The target is a FecR protein domain-containing protein from Hydrogenophaga.

Target sequence, possibly a single domain of the protein: MRALIALSLALGLSSISSLSTAQSVLPESSRIGTFKQVEGEAWVGPAASRRTASSGDGVQVSDRLTTGKAGAATITLKDGTILTMGPDTAMDLSQFAFDSTTQEGNFLLDLLQGSVRVVTGLLGKVNPELFKVKTPTSVVGVRGTDFIVETEAAR

Starting nanobody, numbered sequentially along the chain like the target: QVQLQESGGGLVQAGGSLRLTCALSERSLSSYGLGWFRQPPGKEREFVASLGYSGRRTHYTDSVKGRFTISRDNAENTLYLQMNSLKTEDTAVYYCAAQRRGVVYAASKFEYWGQGTQVTVSS

Co-folded model of the target and the binder:
């Protein structure tokens, strides 16, 4: 039994713990962007199992991103798009595909409530018809290189 | 038809503060998305800050975050820009702008503009 405890300790394992940590960060195959800055409170992840967001954290398709009443967050996507969430904002990264070689792809952001400032990257510049911000009442296409979408929650 | 008039510009030393005021002719600010823009010498007009029609949601360009605050006073029909910790890079003509309520706030969507007020920040 003491050898098993030492085996748990041999899990020192700090390198094996590193393996566990590495698994919890699903980096390159599923990441579509990165939190560049978080002010106040923000959360990310599947709607049923969100976690606190911090600078450097990755985002992926189907993530829900939220900010608190005094929160803000900036996310950079792989095509260079910059999204800045205002306070009390909830949005879903519903679709994102971008091939850096062909510059083909699409983007769908569901803004459930609050506001997001969009500074367009290559997708919005090359394929503006495939870049959409959806609200409960509207579907918003690209509106220049720097624009803000604001909505209230659905009733 | 809304009319906008800026005031409060002037000369200020770096590190100082200034409050810009924008008087609107309309009596209901909640019908408008509001914004501040600036035009530095020799450059195109650029976004500074916006305030949604609810009066709650703000956005700032990165270079002014933490230093500038946009706000409004519905009773006075007035939009403000509080500018603290001013830098020489903040030197510009500042414009207030309004657009009728909608879901998108972009420079091309702002329908009503003030005449501008000069802010000069000396080192």

All structures and binding outcomes here are computed predictions, with no experiments behind them.

The first round tries Val103→Trp in the nanobody's CDR3, where valine makes a backbone-to-backbone hydrogen bond with the target's Glu150. The predicted effect on affinity is detrimental. The variant has no reliable bound structure to inspect. Any side chain leaves those backbone atoms available, so the trouble may be that a bulky indole keeps the chains from lining up.

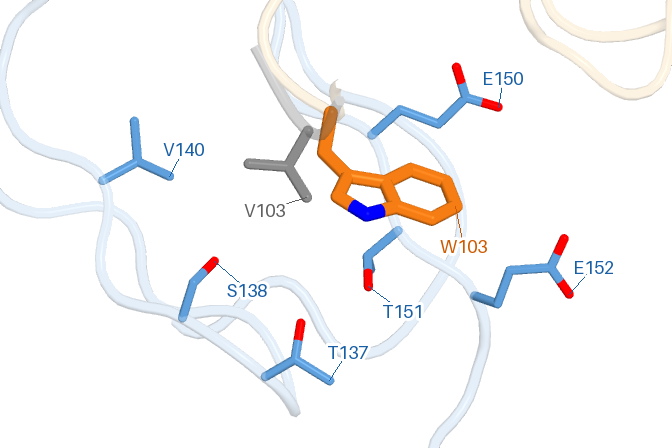
Val103→Trp near the target's Ser138, Val140 and Glu150, with the old side chain gray, the new one orange and target residues blue. Each close-up shows one of several predicted models, with close polar atoms joined by dashes; a bond that most other predictions lack is treated as absent in the text.

Next comes Ser54→His/Arg56→Lys/His59→Met, all in CDR2. Ser54 grazes the target's Glu150 and Glu152, and Arg56 forms a salt bridge with its Asp88. His59 hydrogen-bonds to the target's Ser115 and lies along the strand from there to Arg117, reaching Ile148 too. Computed binding is much weaker, and the nanobody's position becomes uncertain. Methionine cannot reproduce histidine's hydrogen bonding, which makes it a suspect, though three simultaneous mutations leave the blame open.

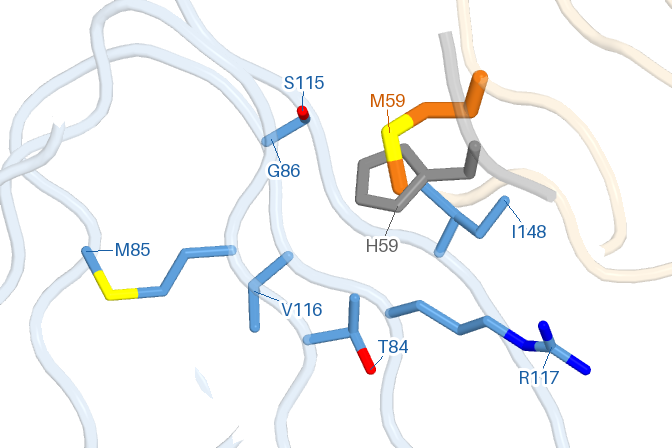
His59→Met among the target's Ser115, Val116, Arg117 and Ile148.

Round three is Gly52→Phe/Tyr53→Asn/Tyr105→Phe. In CDR2, Gly52 brushes the target's Glu150 and Tyr53 rests against it. In CDR3, Tyr105 pairs its backbone with the target's Ile148, leans on both Ile148 and Glu150, and hydrogen-bonds to the latter. Relative to the current lead, still the starting design, this is predicted to be a poorer binder. No dependable complex emerges. Removing the tyrosine hydroxyl could cost the bond to Glu150, and a ring replacing glycine could crowd the loop.

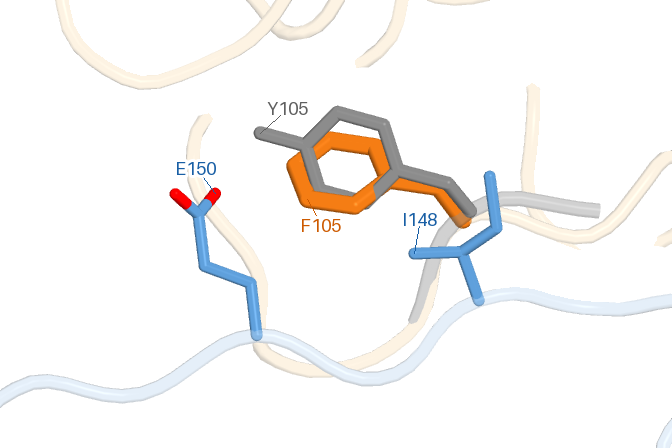
Tyr105→Phe beside the target's Ile148 and Glu150.

Tyr53→Asp then changes just the CDR2 ring that rests on the target's Glu150. The expected effect on affinity is harmful, and the model cannot settle on a binding mode. Charge offers a plausible explanation, since aspartate would bring a carboxylate close to the target's acidic Glu150 and Glu152.

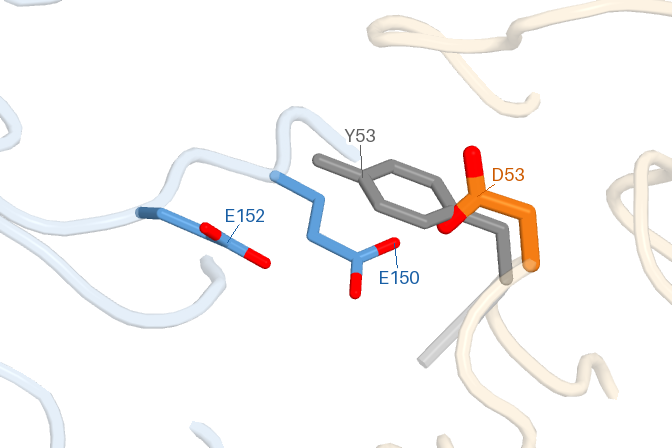
Tyr53→Asp with the target's Glu150 and Glu152.

Round five combines Arg56→Phe/Thr58→Val/Tyr105→Arg. Arg56 holds the salt bridge to the target's Asp88, Thr58 in CDR2 only skims its Pro87, and Tyr105 lies across its Ile148 and Glu150. The computation gives far weaker binding, with no trustworthy placement. Phenylalanine cannot make the salt bridge, and arginine is probably a poor stand-in for a ring on Ile148, even with a glutamate nearby. Either could matter.

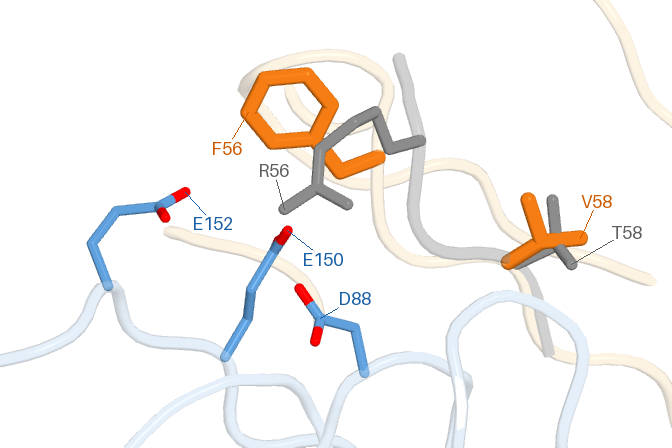
Arg56→Phe/Thr58→Val laid onto the earlier design's pose, with the target's Asp88, Glu150 and Glu152.

Thr58→Trp alters only the small CDR2 residue that skims the target's Pro87. Against the current lead, it makes a far better predicted binder and is carried forward. The indole settles on the target's Ala72 and Pro87, whose compact nonpolar side chains suit a broad, flat ring. It likely covers surface that threonine could not reach.

Contacts shift elsewhere too. The binder's Ala107 now nestles against the target's Asp146 and pairs backbones with it, and the binder's Lys109 no longer sits near the like-charged target Arg143. In exchange, the binder's Arg57 loses its salt bridge to the target's Glu150, and its Ala106 eases off the target's Phe147.

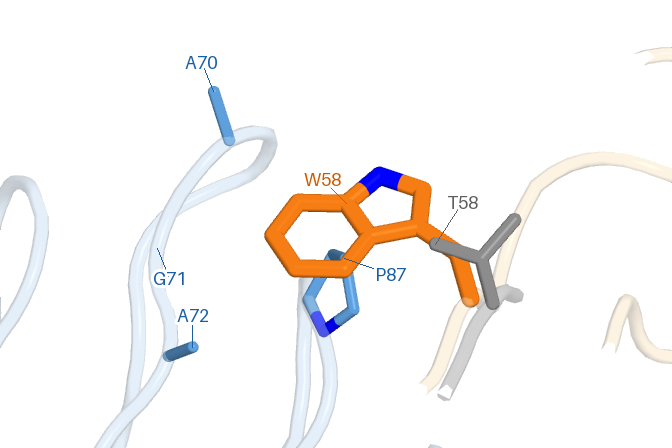
Thr58→Trp beside the target's Ala70, Gly71, Ala72 and Pro87.

On this new lead, Tyr105→Met replaces the CDR3 residue that pairs with and covers the target's Ile148 while hydrogen-bonding to its Glu150. The predicted effect on affinity is strongly detrimental, and the docking becomes unreliable. With only one mutation, the loss belongs to this position. Methionine keeps some hydrophobic bulk, so the site seems to want tyrosine's rigid ring, its hydroxyl, or both.

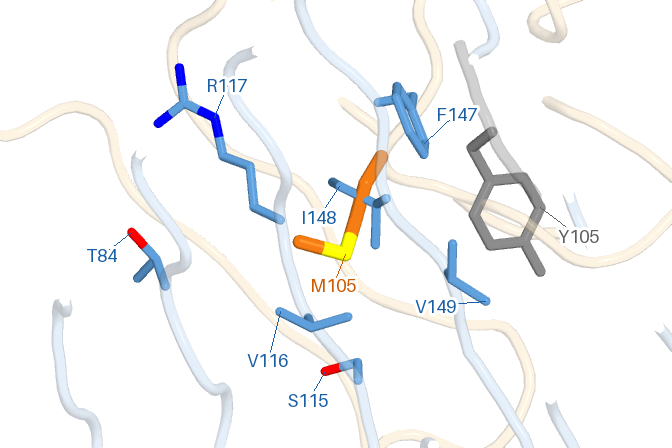
Tyr105→Met laid onto the earlier design's pose, near the target's Ser115, Phe147, Ile148 and Val149.

Round eight tries Val103→Lys, at the CDR3 backbone link to the target's Glu150. Computed binding is weaker. That link survives, but three others go: the binder's Arg57 loses the salt bridge it now makes with the target's Asp88, Trp58 leaves the target's Ala72, and Ala107 unpairs from the target's Asp146. A long side chain here may nudge the whole nanobody out of position.

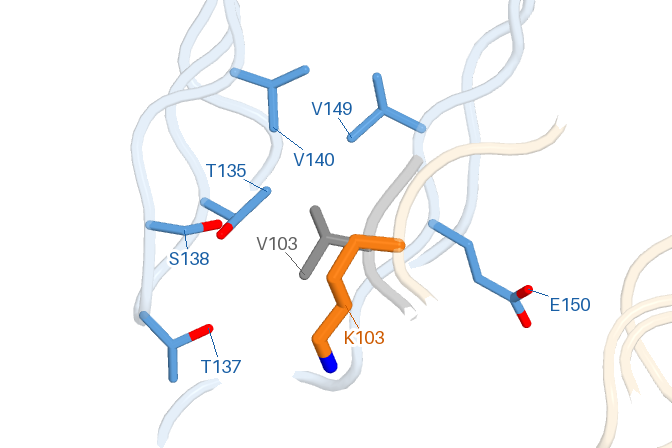
Val103→Lys near the target's Thr137, Ser138, Val140 and Glu150.

Gly52→Ser/Trp58→Tyr/Val103→Arg follows. Gly52 lies just within reach of the target's Glu150, Trp58 covers its Ala72 and Pro87, and Val103 pairs backbones with Glu150. Compared with the current lead, the variant is expected to bind much more poorly, and its orientation is unresolved. Arginine may repeat lysine's difficulty at 103, and tyrosine offers less surface than tryptophan, but the effects cannot be separated.

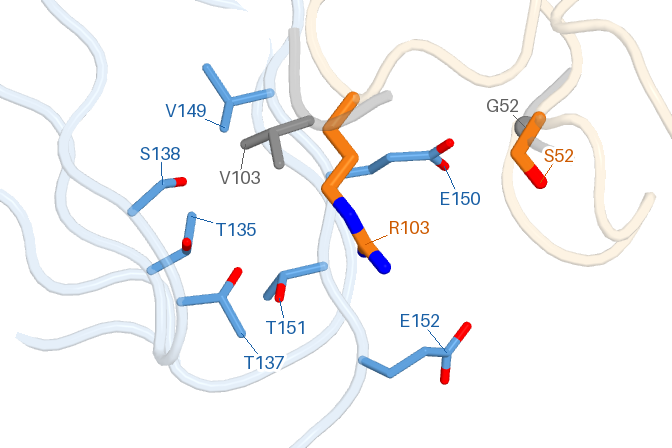
Val103→Arg/Gly52→Ser with the target's Ser138, Val149, Glu150 and Glu152.

Round ten is Arg57→Tyr/Tyr105→Phe/Ala107→Ser. Arg57 in CDR2 forms salt bridges with the target's Asp88 and Glu152 and lies on its Gly114 and Ser115. Tyr105 engages the target's Ile148 and Glu150, and Ala107 pairs with its Asp146. Predicted affinity suffers badly.

Tyr57 touches the target's Gly114 and Glu150 but forms no salt bridge, Phe105 keeps only the backbone bond to Ile148, and Trp58 slips off the target's Ala72. Ser107 retains its pairing and adds a hydrogen bond to the backbone of Asp146. That gain apparently cannot offset the losses around the target's acidic residues.

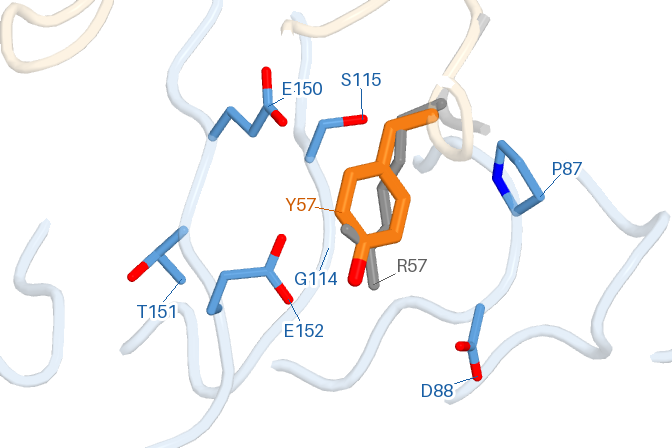
Arg57→Tyr near the target's Asp88, Gly114, Ser115, Glu150 and Glu152.

Gly52→Ser now gets a round to itself, at a position with only glancing contact to the target's Glu150. The model gives much weaker binding. Serine grazes Glu150 just as glycine did, yet Arg57, Trp58 and Ala107 lose contacts with the target's Ser115, Ala72 and Asp146, respectively. Perhaps CDR2 needs glycine's flexibility, or its lack of a side chain, to hold its shape.

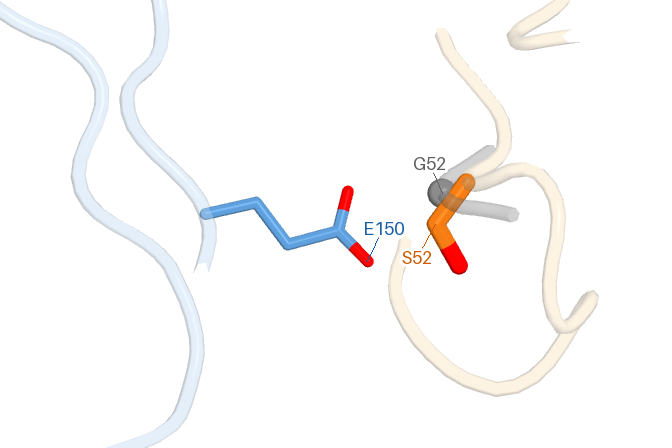
Gly52→Ser beside the target's Glu150.

Round twelve brings Gly52→Ile/Tyr53→Ile/Tyr105→Val. All three original residues meet the target's Glu150, Gly52 only faintly, and Tyr105 also covers its Ile148. Relative to the current lead, this is a far poorer predicted binder, with no convincing bound arrangement. It removes two residues that already proved sensitive alone, Gly52 and Tyr105, and the branched hydrocarbon side chains offer a glutamate nothing to bond with.

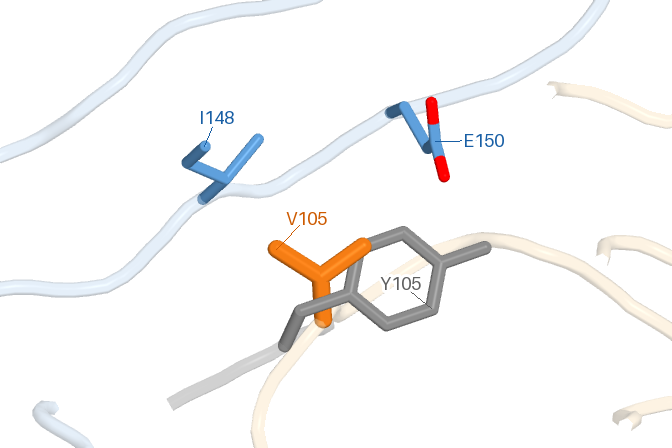
Tyr105→Val next to the target's Ile148 and Glu150.

Next is Arg57→Lys/Val103→Asn/Ala106→Gln. Arg57 bridges to the target's Asp88 and Glu152, Val103 pairs with its Glu150, and Ala106 in CDR3 hovers at the edge of its Arg143, Asp146 and Phe147. The predicted effect on affinity is beneficial, and this becomes the current lead.

Lys57 gives up Asp88 but keeps the Glu152 salt bridge while lying along the target's Gly114, Ser115 and Glu150. Asn103 preserves the backbone bond, and Gln106 reaches far enough to rest on Arg143. Keeping a positive charge while extending CDR3's contact may explain the gain, though no single mutation can claim it.

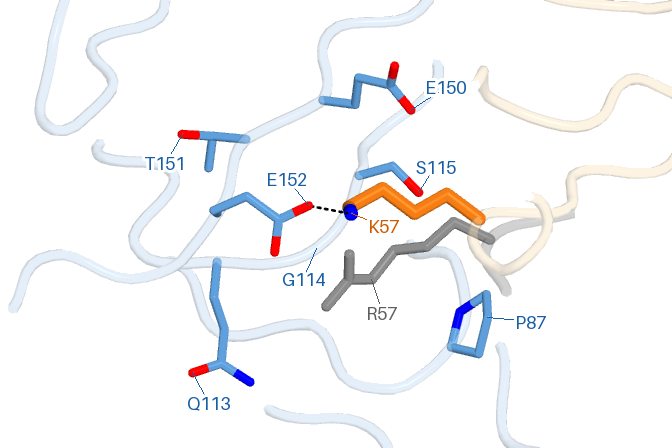
Arg57→Lys among the target's Gly114, Ser115, Glu150 and Glu152.

Round fourteen tries Gly52→Asp/Lys57→Ile/Tyr105→Phe. Gly52 sits lightly by the target's Glu150, Lys57 holds the salt bridge to its Glu152, and Tyr105 hydrogen-bonds to Glu150. Binding is computed to be far weaker, and the complex is too uncertain to read. All three mutations look unfavorable for an acidic patch, as they add a negative charge, remove a positive one and delete a hydrogen-bond donor.

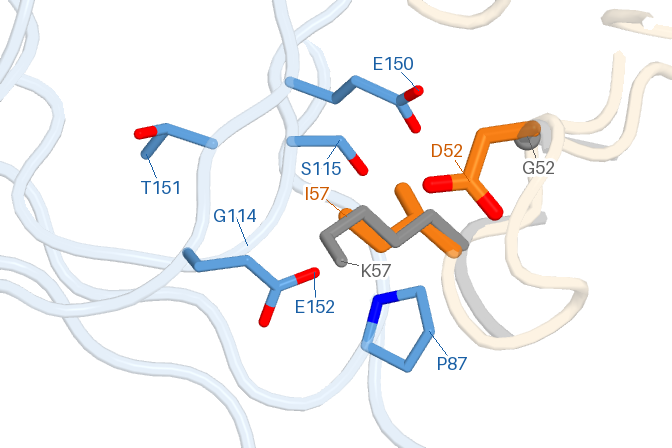
Lys57→Ile/Gly52→Asp laid onto the earlier design's pose, with the target's Gly114, Ser115, Glu150 and Glu152.

Then comes Tyr53→Pro/Gly102→Ser/Lys109→Ala. Tyr53 rests on the target's Glu150, while in CDR3 Gly102 just brushes that glutamate and Lys109 has no lasting target contact. The result is a better predicted binder than the current lead, and it takes over. Pro53 and Ser102 only graze Glu150 and Ala109 has no steady partner, so the contacts do not explain the gain. Proline might stiffen CDR2 usefully, but that is conjecture.

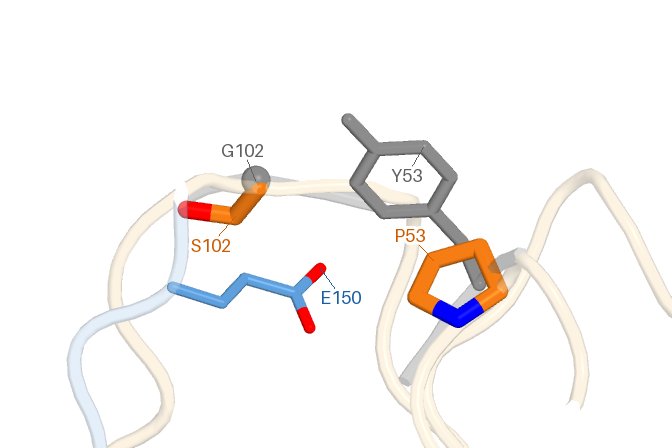
Tyr53→Pro/Gly102→Ser near the target's Glu150.

Val104→Phe enlarges the CDR3 side chain that sits against the target's Val140, Arg143 and Phe147. The expected effect on affinity is severely detrimental. Phenylalanine touches the same three residues, so the contacts give no explanation. Valine may already fill the available space.

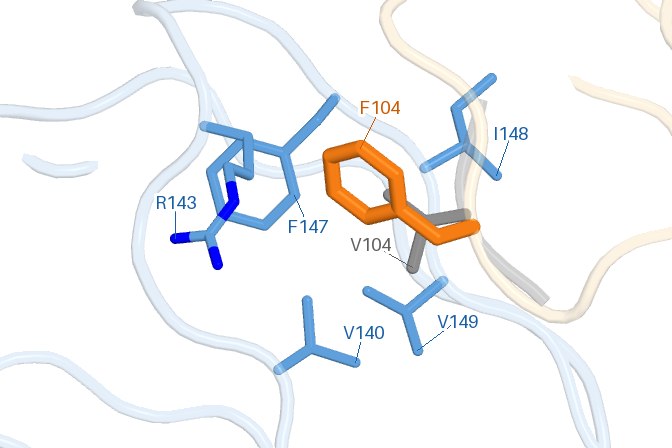
Val104→Phe among the target's Val140, Arg143 and Phe147.

Trp58→Thr restores the starting residue where the indole now spans the target's Ala70, Ala72 and Pro87. Computed binding drops sharply, and the nanobody no longer has a well-defined position. This mirrors round six and supports the idea that covering this nonpolar patch anchors CDR2.

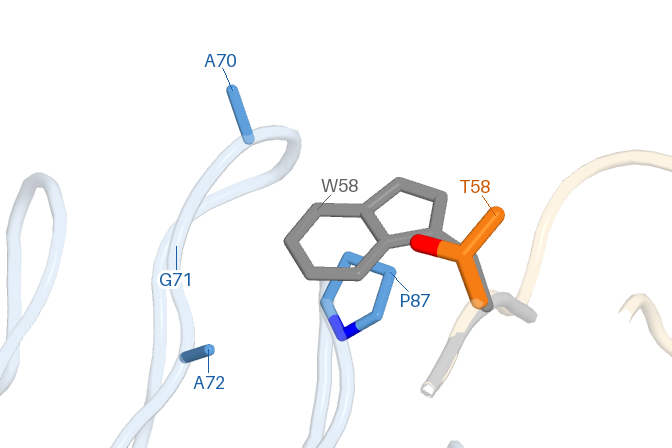
Trp58→Thr laid onto the earlier design's pose, by the target's Ala70, Ala72 and Pro87.

Round eighteen is Ser50→Phe/Lys57→Tyr/Gln106→Asn. Ser50, at the start of CDR2, has a faint contact with the target's Ile148, Lys57 bridges to its Glu152, and Gln106 leans on its Arg143. Relative to the current lead, the prediction is a much poorer binder with no credible docked structure. Lost charge at 57, crowding at 50 and shorter reach at 106 could each contribute.

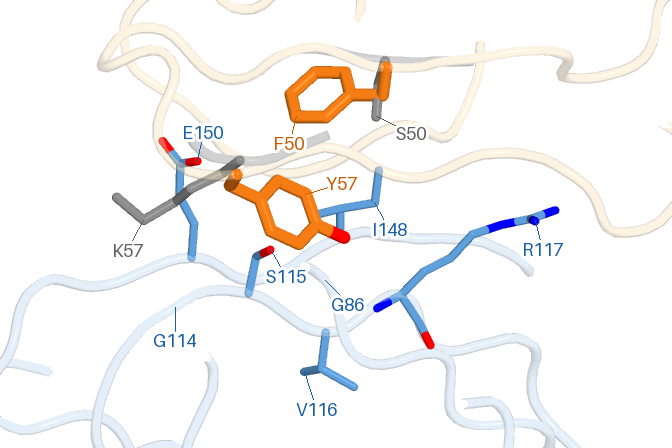
Lys57→Tyr/Ser50→Phe laid onto the earlier design's pose, near the target's Gly114, Ser115, Ile148 and Glu150.

The best design overall comes from round fifteen and carries Tyr53→Pro/Arg57→Lys/Thr58→Trp/Gly102→Ser/Val103→Asn/Ala106→Gln/Lys109→Ala. It is predicted to bind far better than the start, with a confidently modelled interface.

Its sequence: QVQLQESGGGLVQAGGSLRLTCALSERSLSSYGLGWFRQPPGKEREFVASLGPSGRKWHYTDSVKGRFTISRDNAENTLYLQMNSLKTEDTAVYYCAAQRRSNVYQASAFEYWGQGTQVTVSS

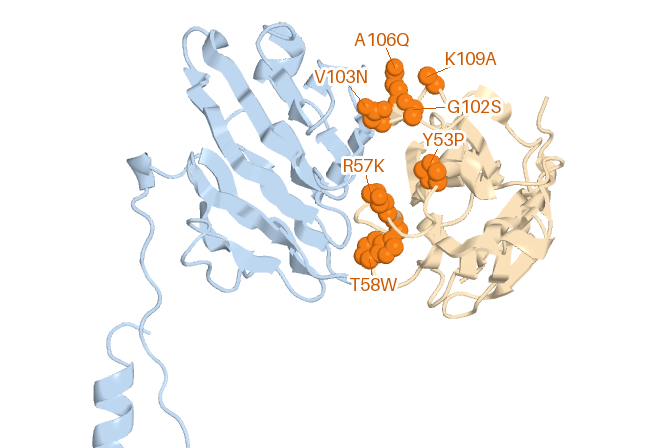
The whole final complex, with the target pale blue, the binder pale orange and side chains that differ from the start as orange spheres.

For this target, the predictions favor a CDR3 that runs alongside an exposed strand, with binder positions 103, 105 and 107 pairing backbones with the target's Glu150, Ile148 and Asp146. Position 103 suits a modest side chain such as asparagine, which in the final model also hydrogen-bonds to the target's Ser138. Position 104 prefers compact valine against the target's Val140 and Phe147, and 105 prefers tyrosine. Glutamine at 106 can reach the target's Arg143.

In CDR2, the clearest predicted gain is tryptophan at 58, over the target's Ala70, Ala72 and Pro87. The better designs also keep glycine at 52, a positive charge at 57 facing the target's Glu152, and histidine at 59 bonded to its Ser115, though the last two were only changed in combinations. From the framework, Phe47 rests on the target's Arg117 and Ile148, and Lys65 meets its Glu39 and Thr74.

The predictions argue against large side chains at 103 or 104, negative charge near the target's Glu150 and Glu152, and replacing Gly52, Trp58 or Tyr105. Gly52 is the easiest of these to overlook, since it scarcely meets the target and yet even serine there is very costly in the model.